# Reading a nanobody interface with HigB

The starting design is a nanobody that sits against the bacterial mRNA interferase HigB, reaching its strands and neighbouring loops with all three CDRs.

Target sequence: MNVVAKRILADFWTTHADAKGPVSAWYQEVSKAHWHSPQDIKRQYRSVDFLEHNRVVFDIKGNTYRIIGSVAYAQQAVFIKFVGTHAEYSKIDAKKVTL

Starting nanobody: EVQLVESGGGLVQPGGSLRLSCAASGFTFSEFNMYWVRQAPGKGLEWVATITFYEGEKYYVDSVKGRFTISRDNAKKSLYLQMNSLRAEDTAVYYCARPGGDYMDEDDFAAALNYRGQGTLVTVSS

Numbering is sequential along each chain, with no antibody scheme applied. CDR1 meets target Asn2 and Gln75, while CDR2 gathers around target His34. CDR3 covers target Val4, Ala77 and Phe79 and forms salt bridges with target Arg7 and Lys81. Every structure and binding effect here is computed, and none is measured.

## Design 1: Ser30Asp/Gly101Glu/Ala111Ser

What follows from adding acidic groups to CDR1 and CDR3, along with a CDR3 hydroxyl?

Result: The combination is expected to enhance affinity and becomes the current lead. Positions 30 and 111 have no stable target contact before or after. Gly101 grazes target Ala5, and Glu101 also brushes Arg7, while binder Tyr35 loses its hydrogen bond to target Asn2. Charge attraction may help, but no substitution can be credited individually.

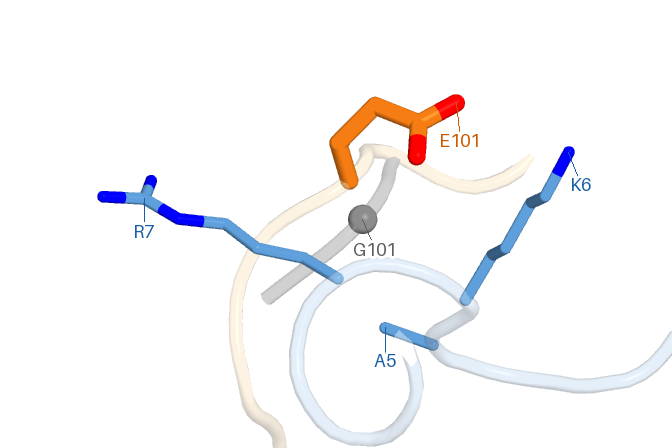
Gly101Glu is shown with the old residue gray, the new one orange, and target Ala5, Lys6 and Arg7 blue. Here and below, any dashes link polar atoms that lie close in one sampled model; the text follows the consensus of the predictions, so the two can differ.

## Design 2: Glu106Asp

Does the length of this acidic CDR3 side chain matter?

Result: Shortening it is predicted to be neutral, and the current lead stays. Glutamate lightly touches target Phe79 and Lys81, whereas aspartate brushes only Lys81. Keeping the negative charge may be enough here.

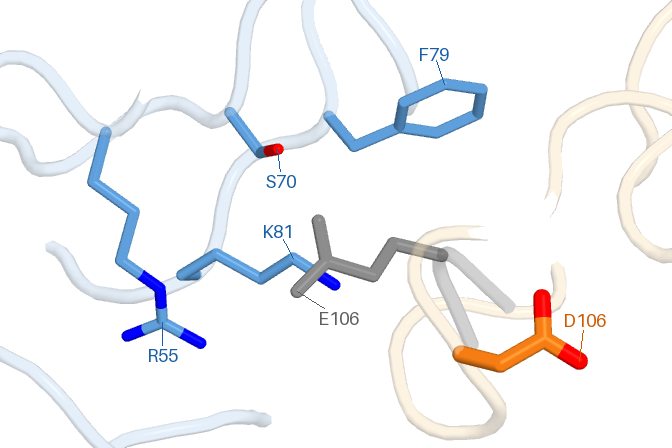
Glu106Asp appears beside target Arg55, Ser70, Phe79 and Lys81.

## Design 3: Glu55Tyr

What happens when an aromatic ring replaces a CDR2 carboxylate?

Result: The substitution is predicted to be strongly deleterious. Glu55 hydrogen-bonds to target His34, and disturbing that bond may be costly. The variant cannot be placed reliably, so its contacts are unknown.

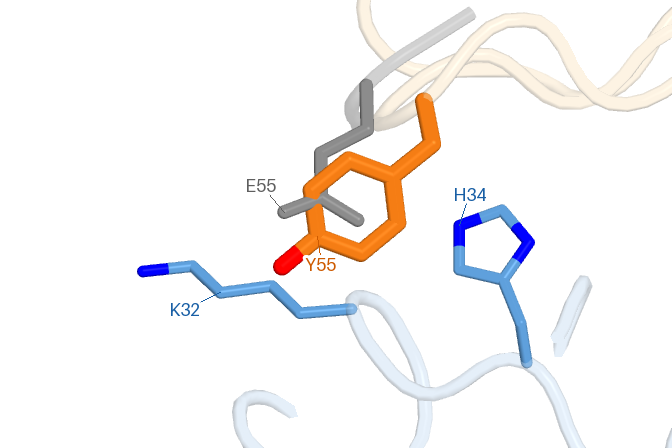
Glu55Tyr is drawn with target Lys32 and His34.

## Design 4: Tyr35His/Thr50Leu/Phe109Leu

How does the nanobody respond to a substitution in each CDR?

Result: This set is expected to reduce affinity sharply. In the current lead, Tyr35 rests against target Gln75, Thr50 hydrogen-bonds to that residue's backbone, and Phe109 covers target Gln75, Ala77 and Phe79. Leucine lacks threonine's hydroxyl, but without a dependable model of the variant, the cause remains open.

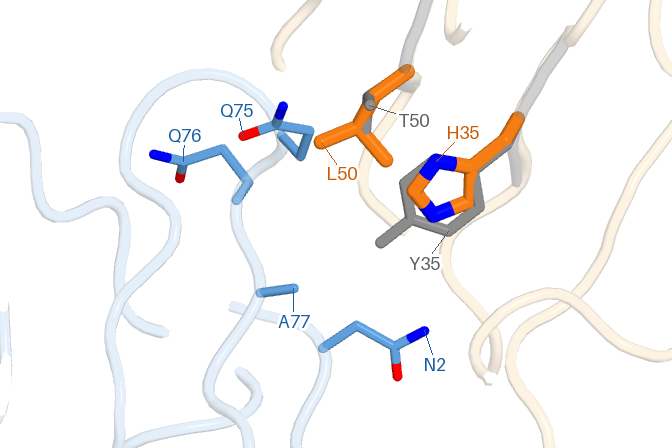
Thr50Leu and Tyr35His are overlaid on the earlier pose, near target Asn2, Gln75, Gln76 and Ala77.

## Design 5: Phe109Trp

What does a larger ring do at this CDR3 position?

Result: Tryptophan is predicted to be tolerated, though it is not carried forward. It keeps phenylalanine's contacts with target Gln75 and Phe79 but loses Ala77. Binder Asn33 and Tyr35 gain hydrogen bonds to target Asn2, possibly compensating.

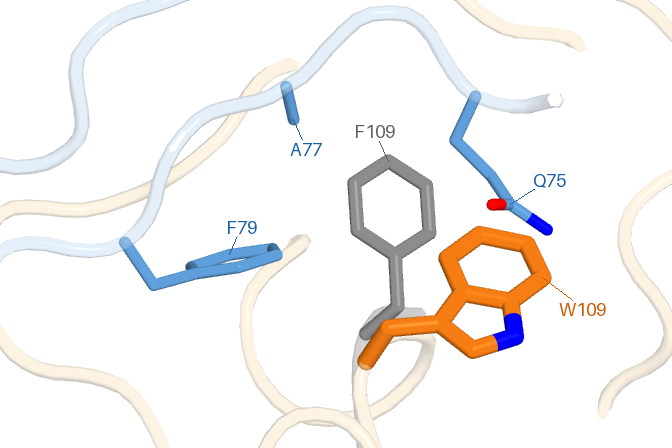
Phe109Trp appears with target Gln75, Ala77 and Phe79.

## Design 6: Tyr54Met

Can flexible methionine stand in for this CDR2 tyrosine?

Result: The exchange is predicted to be highly damaging. Tyr54 lies against target Lys32, and its backbone hydrogen-bonds to target His34. The variant has no trustworthy placement; perhaps a flat ring suits lysine's hydrocarbon stem better than a flexible chain does.

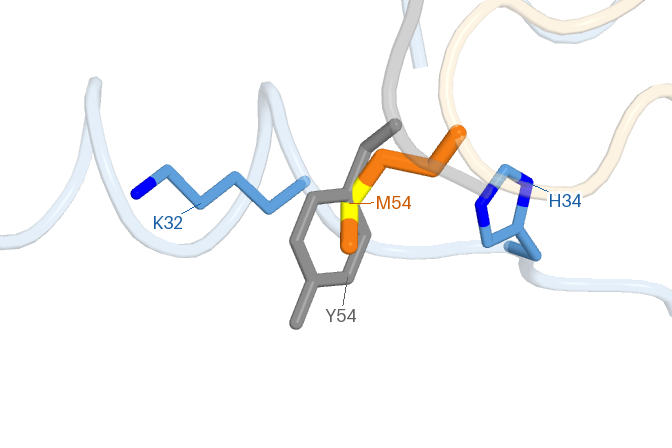
Tyr54Met is shown near target Lys32 and His34.

## Design 7: Tyr54Thr

How does small, polar threonine fare at the same position?

Result: It is expected to reduce affinity. Thr54 touches and hydrogen-bonds to target His34, but tyrosine's contact with target Lys32 disappears. New hydrogen bonds elsewhere, including binder Glu57 to target His34, apparently do not make up the difference.

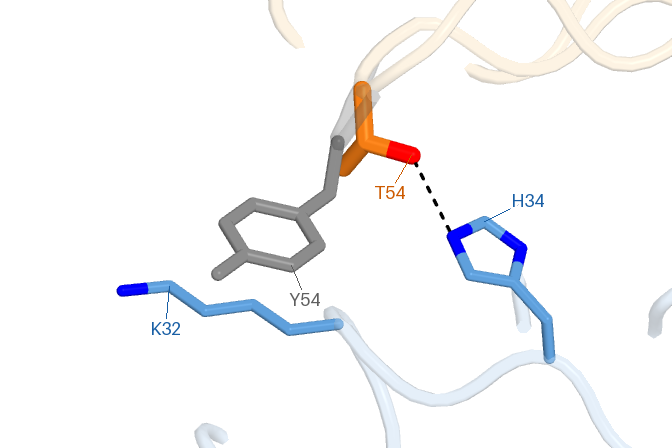
Tyr54Thr is drawn beside target Lys32 and His34.

## Design 8: Tyr54Gly

What if position 54 has no side chain?

Result: Glycine is predicted to be deleterious, so Tyr54 stays. The variant's binding arrangement is uncertain, but glycine has no ring to lay against target Lys32 and may loosen the backbone that bonds to target His34.

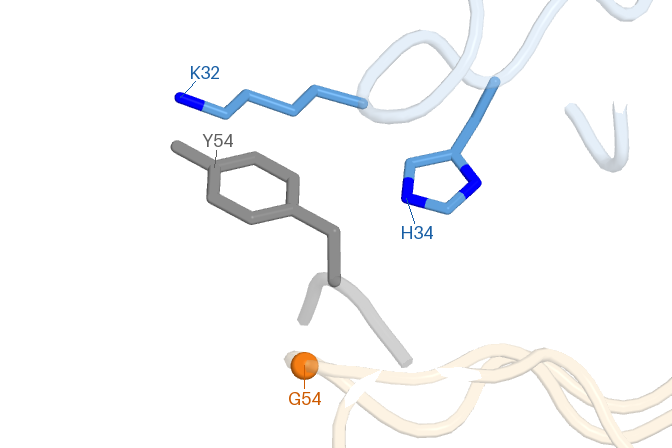
Tyr54Gly appears with target Lys32 and His34.

## Design 9: Thr52Lys

What does a long, positive side chain bring to CDR2?

Result: Lysine is expected to reduce affinity greatly. Compact Thr52 nestles against target His34, and lysine may crowd that spot, although no reliable complex is available to show this.

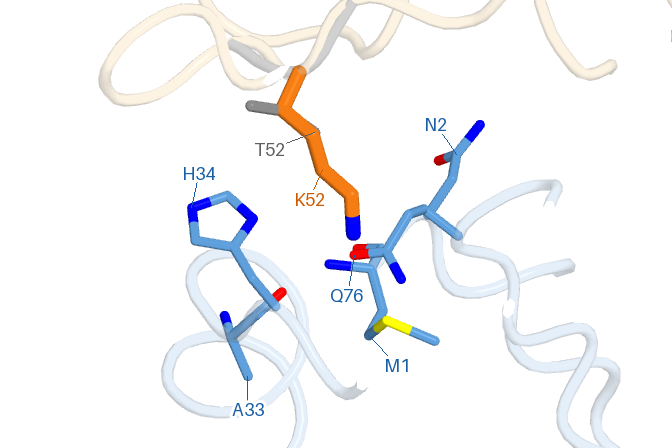
Thr52Lys is overlaid on the earlier pose, near target Asn2, Ala33, His34 and Gln76.

## Design 10: Phe109Ile

How does a branched aliphatic side chain compare with this CDR3 ring?

Result: Isoleucine is predicted to be advantageous and joins the current lead. It retains contact with target Gln75 but gives up Ala77 and Phe79. Binder Asn33, Thr50 and Pro99 also lose interactions, so the contacts do not explain the gain.

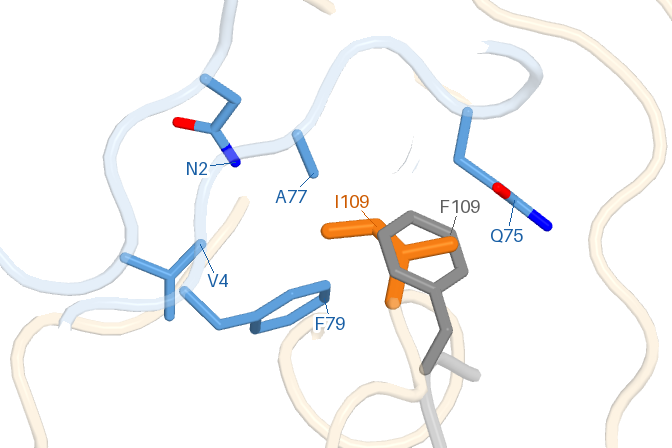
Phe109Ile is shown among target Asn2, Val4, Gln75, Ala77 and Phe79.

## Design 11: Pro99Leu

What happens when leucine replaces proline near the start of CDR3?

Result: The substitution is predicted to be strongly beneficial and is carried forward. Pro99 touches target Asn2, while Leu99 reaches both Asn2 and Phe79. The nanobody shifts, and the backbones of its Glu31 and Asn33 gain hydrogen bonds to target Asn2. Meanwhile, binder Tyr103 leaves target Ile8 and Asp11, and binder Met104 leaves target Val4. Added hydrophobic packing and release from proline's backbone constraint may both favor this arrangement.

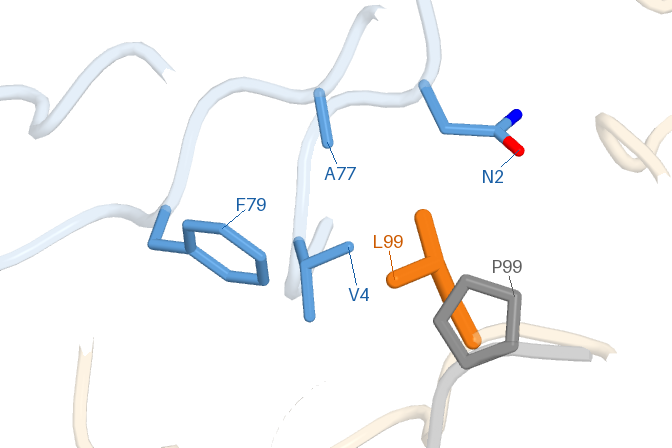
Pro99Leu appears near target Asn2, Val4, Ala77 and Phe79, with the old binder overlaid on the new pose.

## Design 12: Tyr54Gly/Met104Tyr/Glu106Ala

What comes of pairing a CDR2 glycine with a new ring and a smaller, uncharged residue in CDR3?

Result: Together they are predicted to be severely damaging. Position 54 loses its hold on target Lys32 and His34, and position 104 has no lasting contact in either form. Glu106 forms a salt bridge with target Arg55, hydrogen-bonds to Ser70 and touches Lys81, whereas Ala106 meets only target Phe79. Either set of losses could contribute.

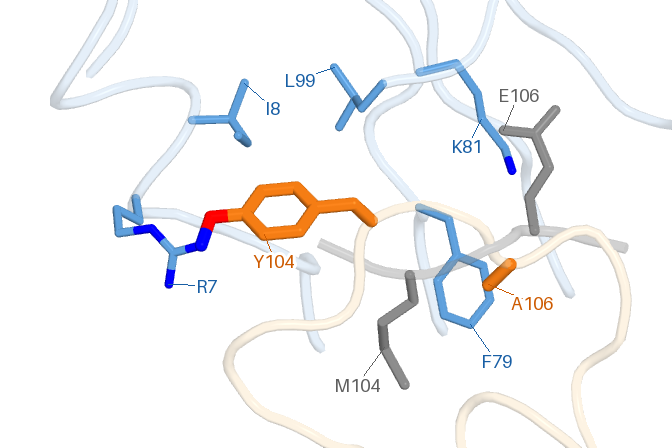
Glu106Ala and Met104Tyr appear near target Arg7, Ile8, Phe79 and Lys81, with the old binder overlaid on the new pose.

## Design 13: Asn33Tyr/Tyr35Ala/Thr50Ser

What is the effect of redistributing bulk across CDR1 and CDR2?

Result: These substitutions are expected to reduce affinity substantially. In the current lead, Asn33 engages target Asn2, and the original residues together hydrogen-bond to the target backbone from Ala74 to Gln76. Such bonds need precise spacing, which the changes may upset, but the variant's position is unresolved.

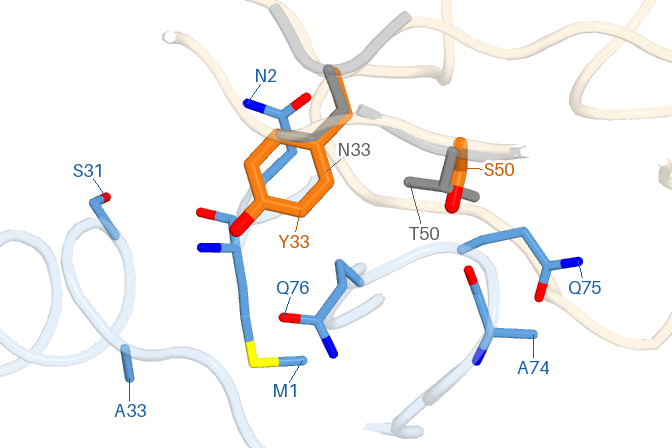
Asn33Tyr and Thr50Ser are overlaid on the earlier pose, near target Asn2, Ser31, Ala74, Gln75 and Gln76.

## Design 14: Tyr54Gly

How does this substitution behave alone, now that Ile109 and Leu99 are present?

Result: It is predicted to be strongly deleterious. Gly54 keeps none of tyrosine's contacts with target Lys32 and His34. Binder Thr52 and Phe53 also part from target His34 and Ser31, respectively, and binder Tyr59 loses its hydrogen bond to target Gln76. The same losses occur in design 12, suggesting that glycine could account for much of that outcome.

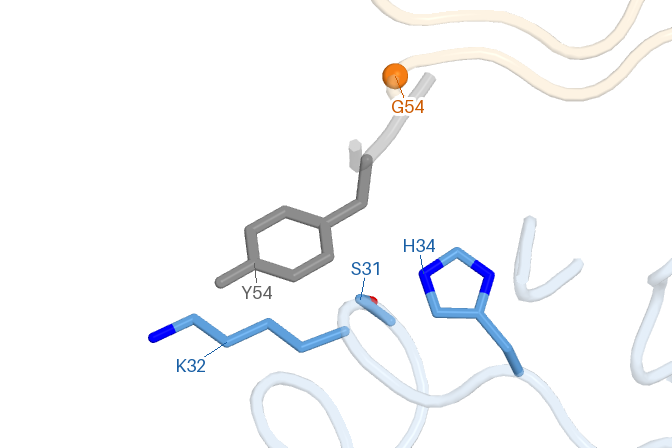
Tyr54Gly is drawn with target Ser31, Lys32 and His34.

## Design 15: Phe53Met/Glu55Tyr/Ala112Trp

What follows when CDR2 exchanges accompany a bulky CDR3 residue?

Result: The combination is predicted to be very damaging. Met53 keeps phenylalanine's contact with target Ser31 but loses Asn2, and Tyr55 leans on target His34 without glutamate's hydrogen bond. Ala112 touches only target Phe79, while Trp112 adds Val4, Gln75 and Ala77. Binder Glu31 and Asn33 lose their hydrogen bonds to target Asn2, so the polar losses may outweigh the wider packing.

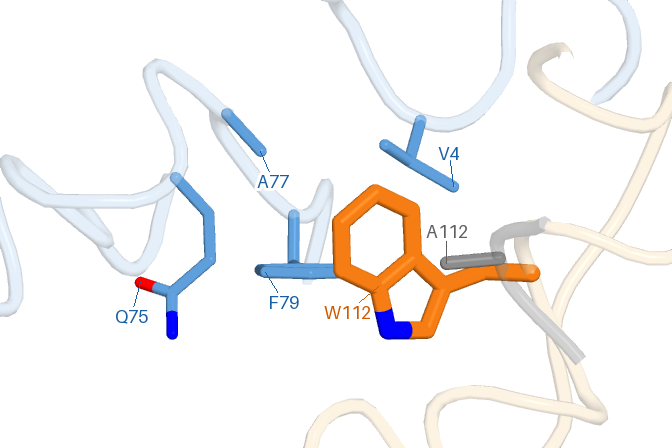
Ala112Trp appears near target Val4, Gln75, Ala77 and Phe79, with the old binder overlaid on the new pose.

## Design 16: Glu55Tyr

What does this CDR2 substitution do by itself in the current lead?

Result: It is expected to reduce affinity and is not kept. Tyr55 trades glutamate's hydrogen bond to target His34 for packing there and a bond to the backbone of target Lys32. Binder Thr52 and Tyr54 lose their His34 contacts, suggesting that the ring unsettles its neighbours.

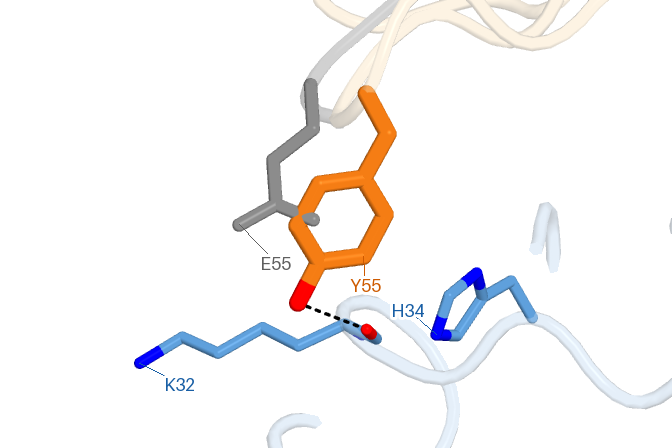
Glu55Tyr is shown beside target Lys32 and His34.

## What HigB wants from a binder

The best overall is design 11, which carries Ser30Asp/Pro99Leu/Gly101Glu/Phe109Ile/Ala111Ser and is predicted to bind far better than the start, with a confidently modelled interface.

Final sequence: EVQLVESGGGLVQPGGSLRLSCAASGFTFDEFNMYWVRQAPGKGLEWVATITFYEGEKYYVDSVKGRFTISRDNAKKSLYLQMNSLRAEDTAVYYCARLGEDYMDEDDIASALNYRGQGTLVTVSS

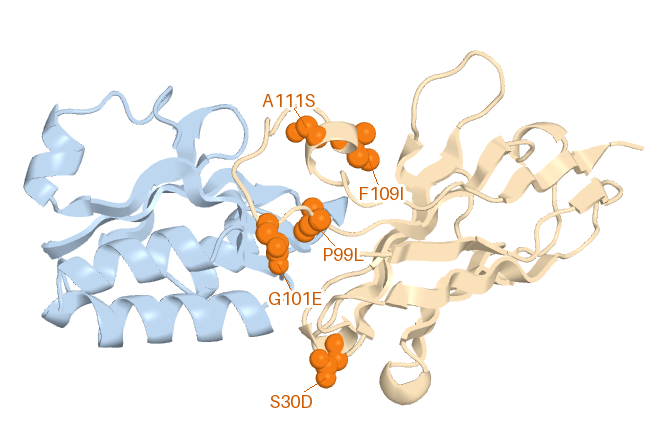
The whole complex shows HigB in pale blue and the nanobody in pale orange, with side chains that differ from the start as orange spheres.

Around target Lys32 and His34, the predictions favor a binder with compact Thr52, aromatic Tyr54 and hydrogen-bonding Glu55. Near target Asn2 and Ala74 to Gln76, they favor keeping the polar groups of binder Asn33, Tyr35 and Thr50, although these are varied only in combination.

In CDR3, they favor aliphatic side chains: leucine at 99, reaching target Asn2 and Phe79, and isoleucine at 109, whose benefit has no clear structural explanation. The binder's acidic Asp102 and Glu106 complement target Arg7 and Arg55 in the final model.

The predictions argue against removing the ring at binder position 54, placing lysine at 52 or putting tyrosine at 55. Extra bulk seems a poor bargain when it comes with the loss of hydrogen bonds around target Asn2 and His34.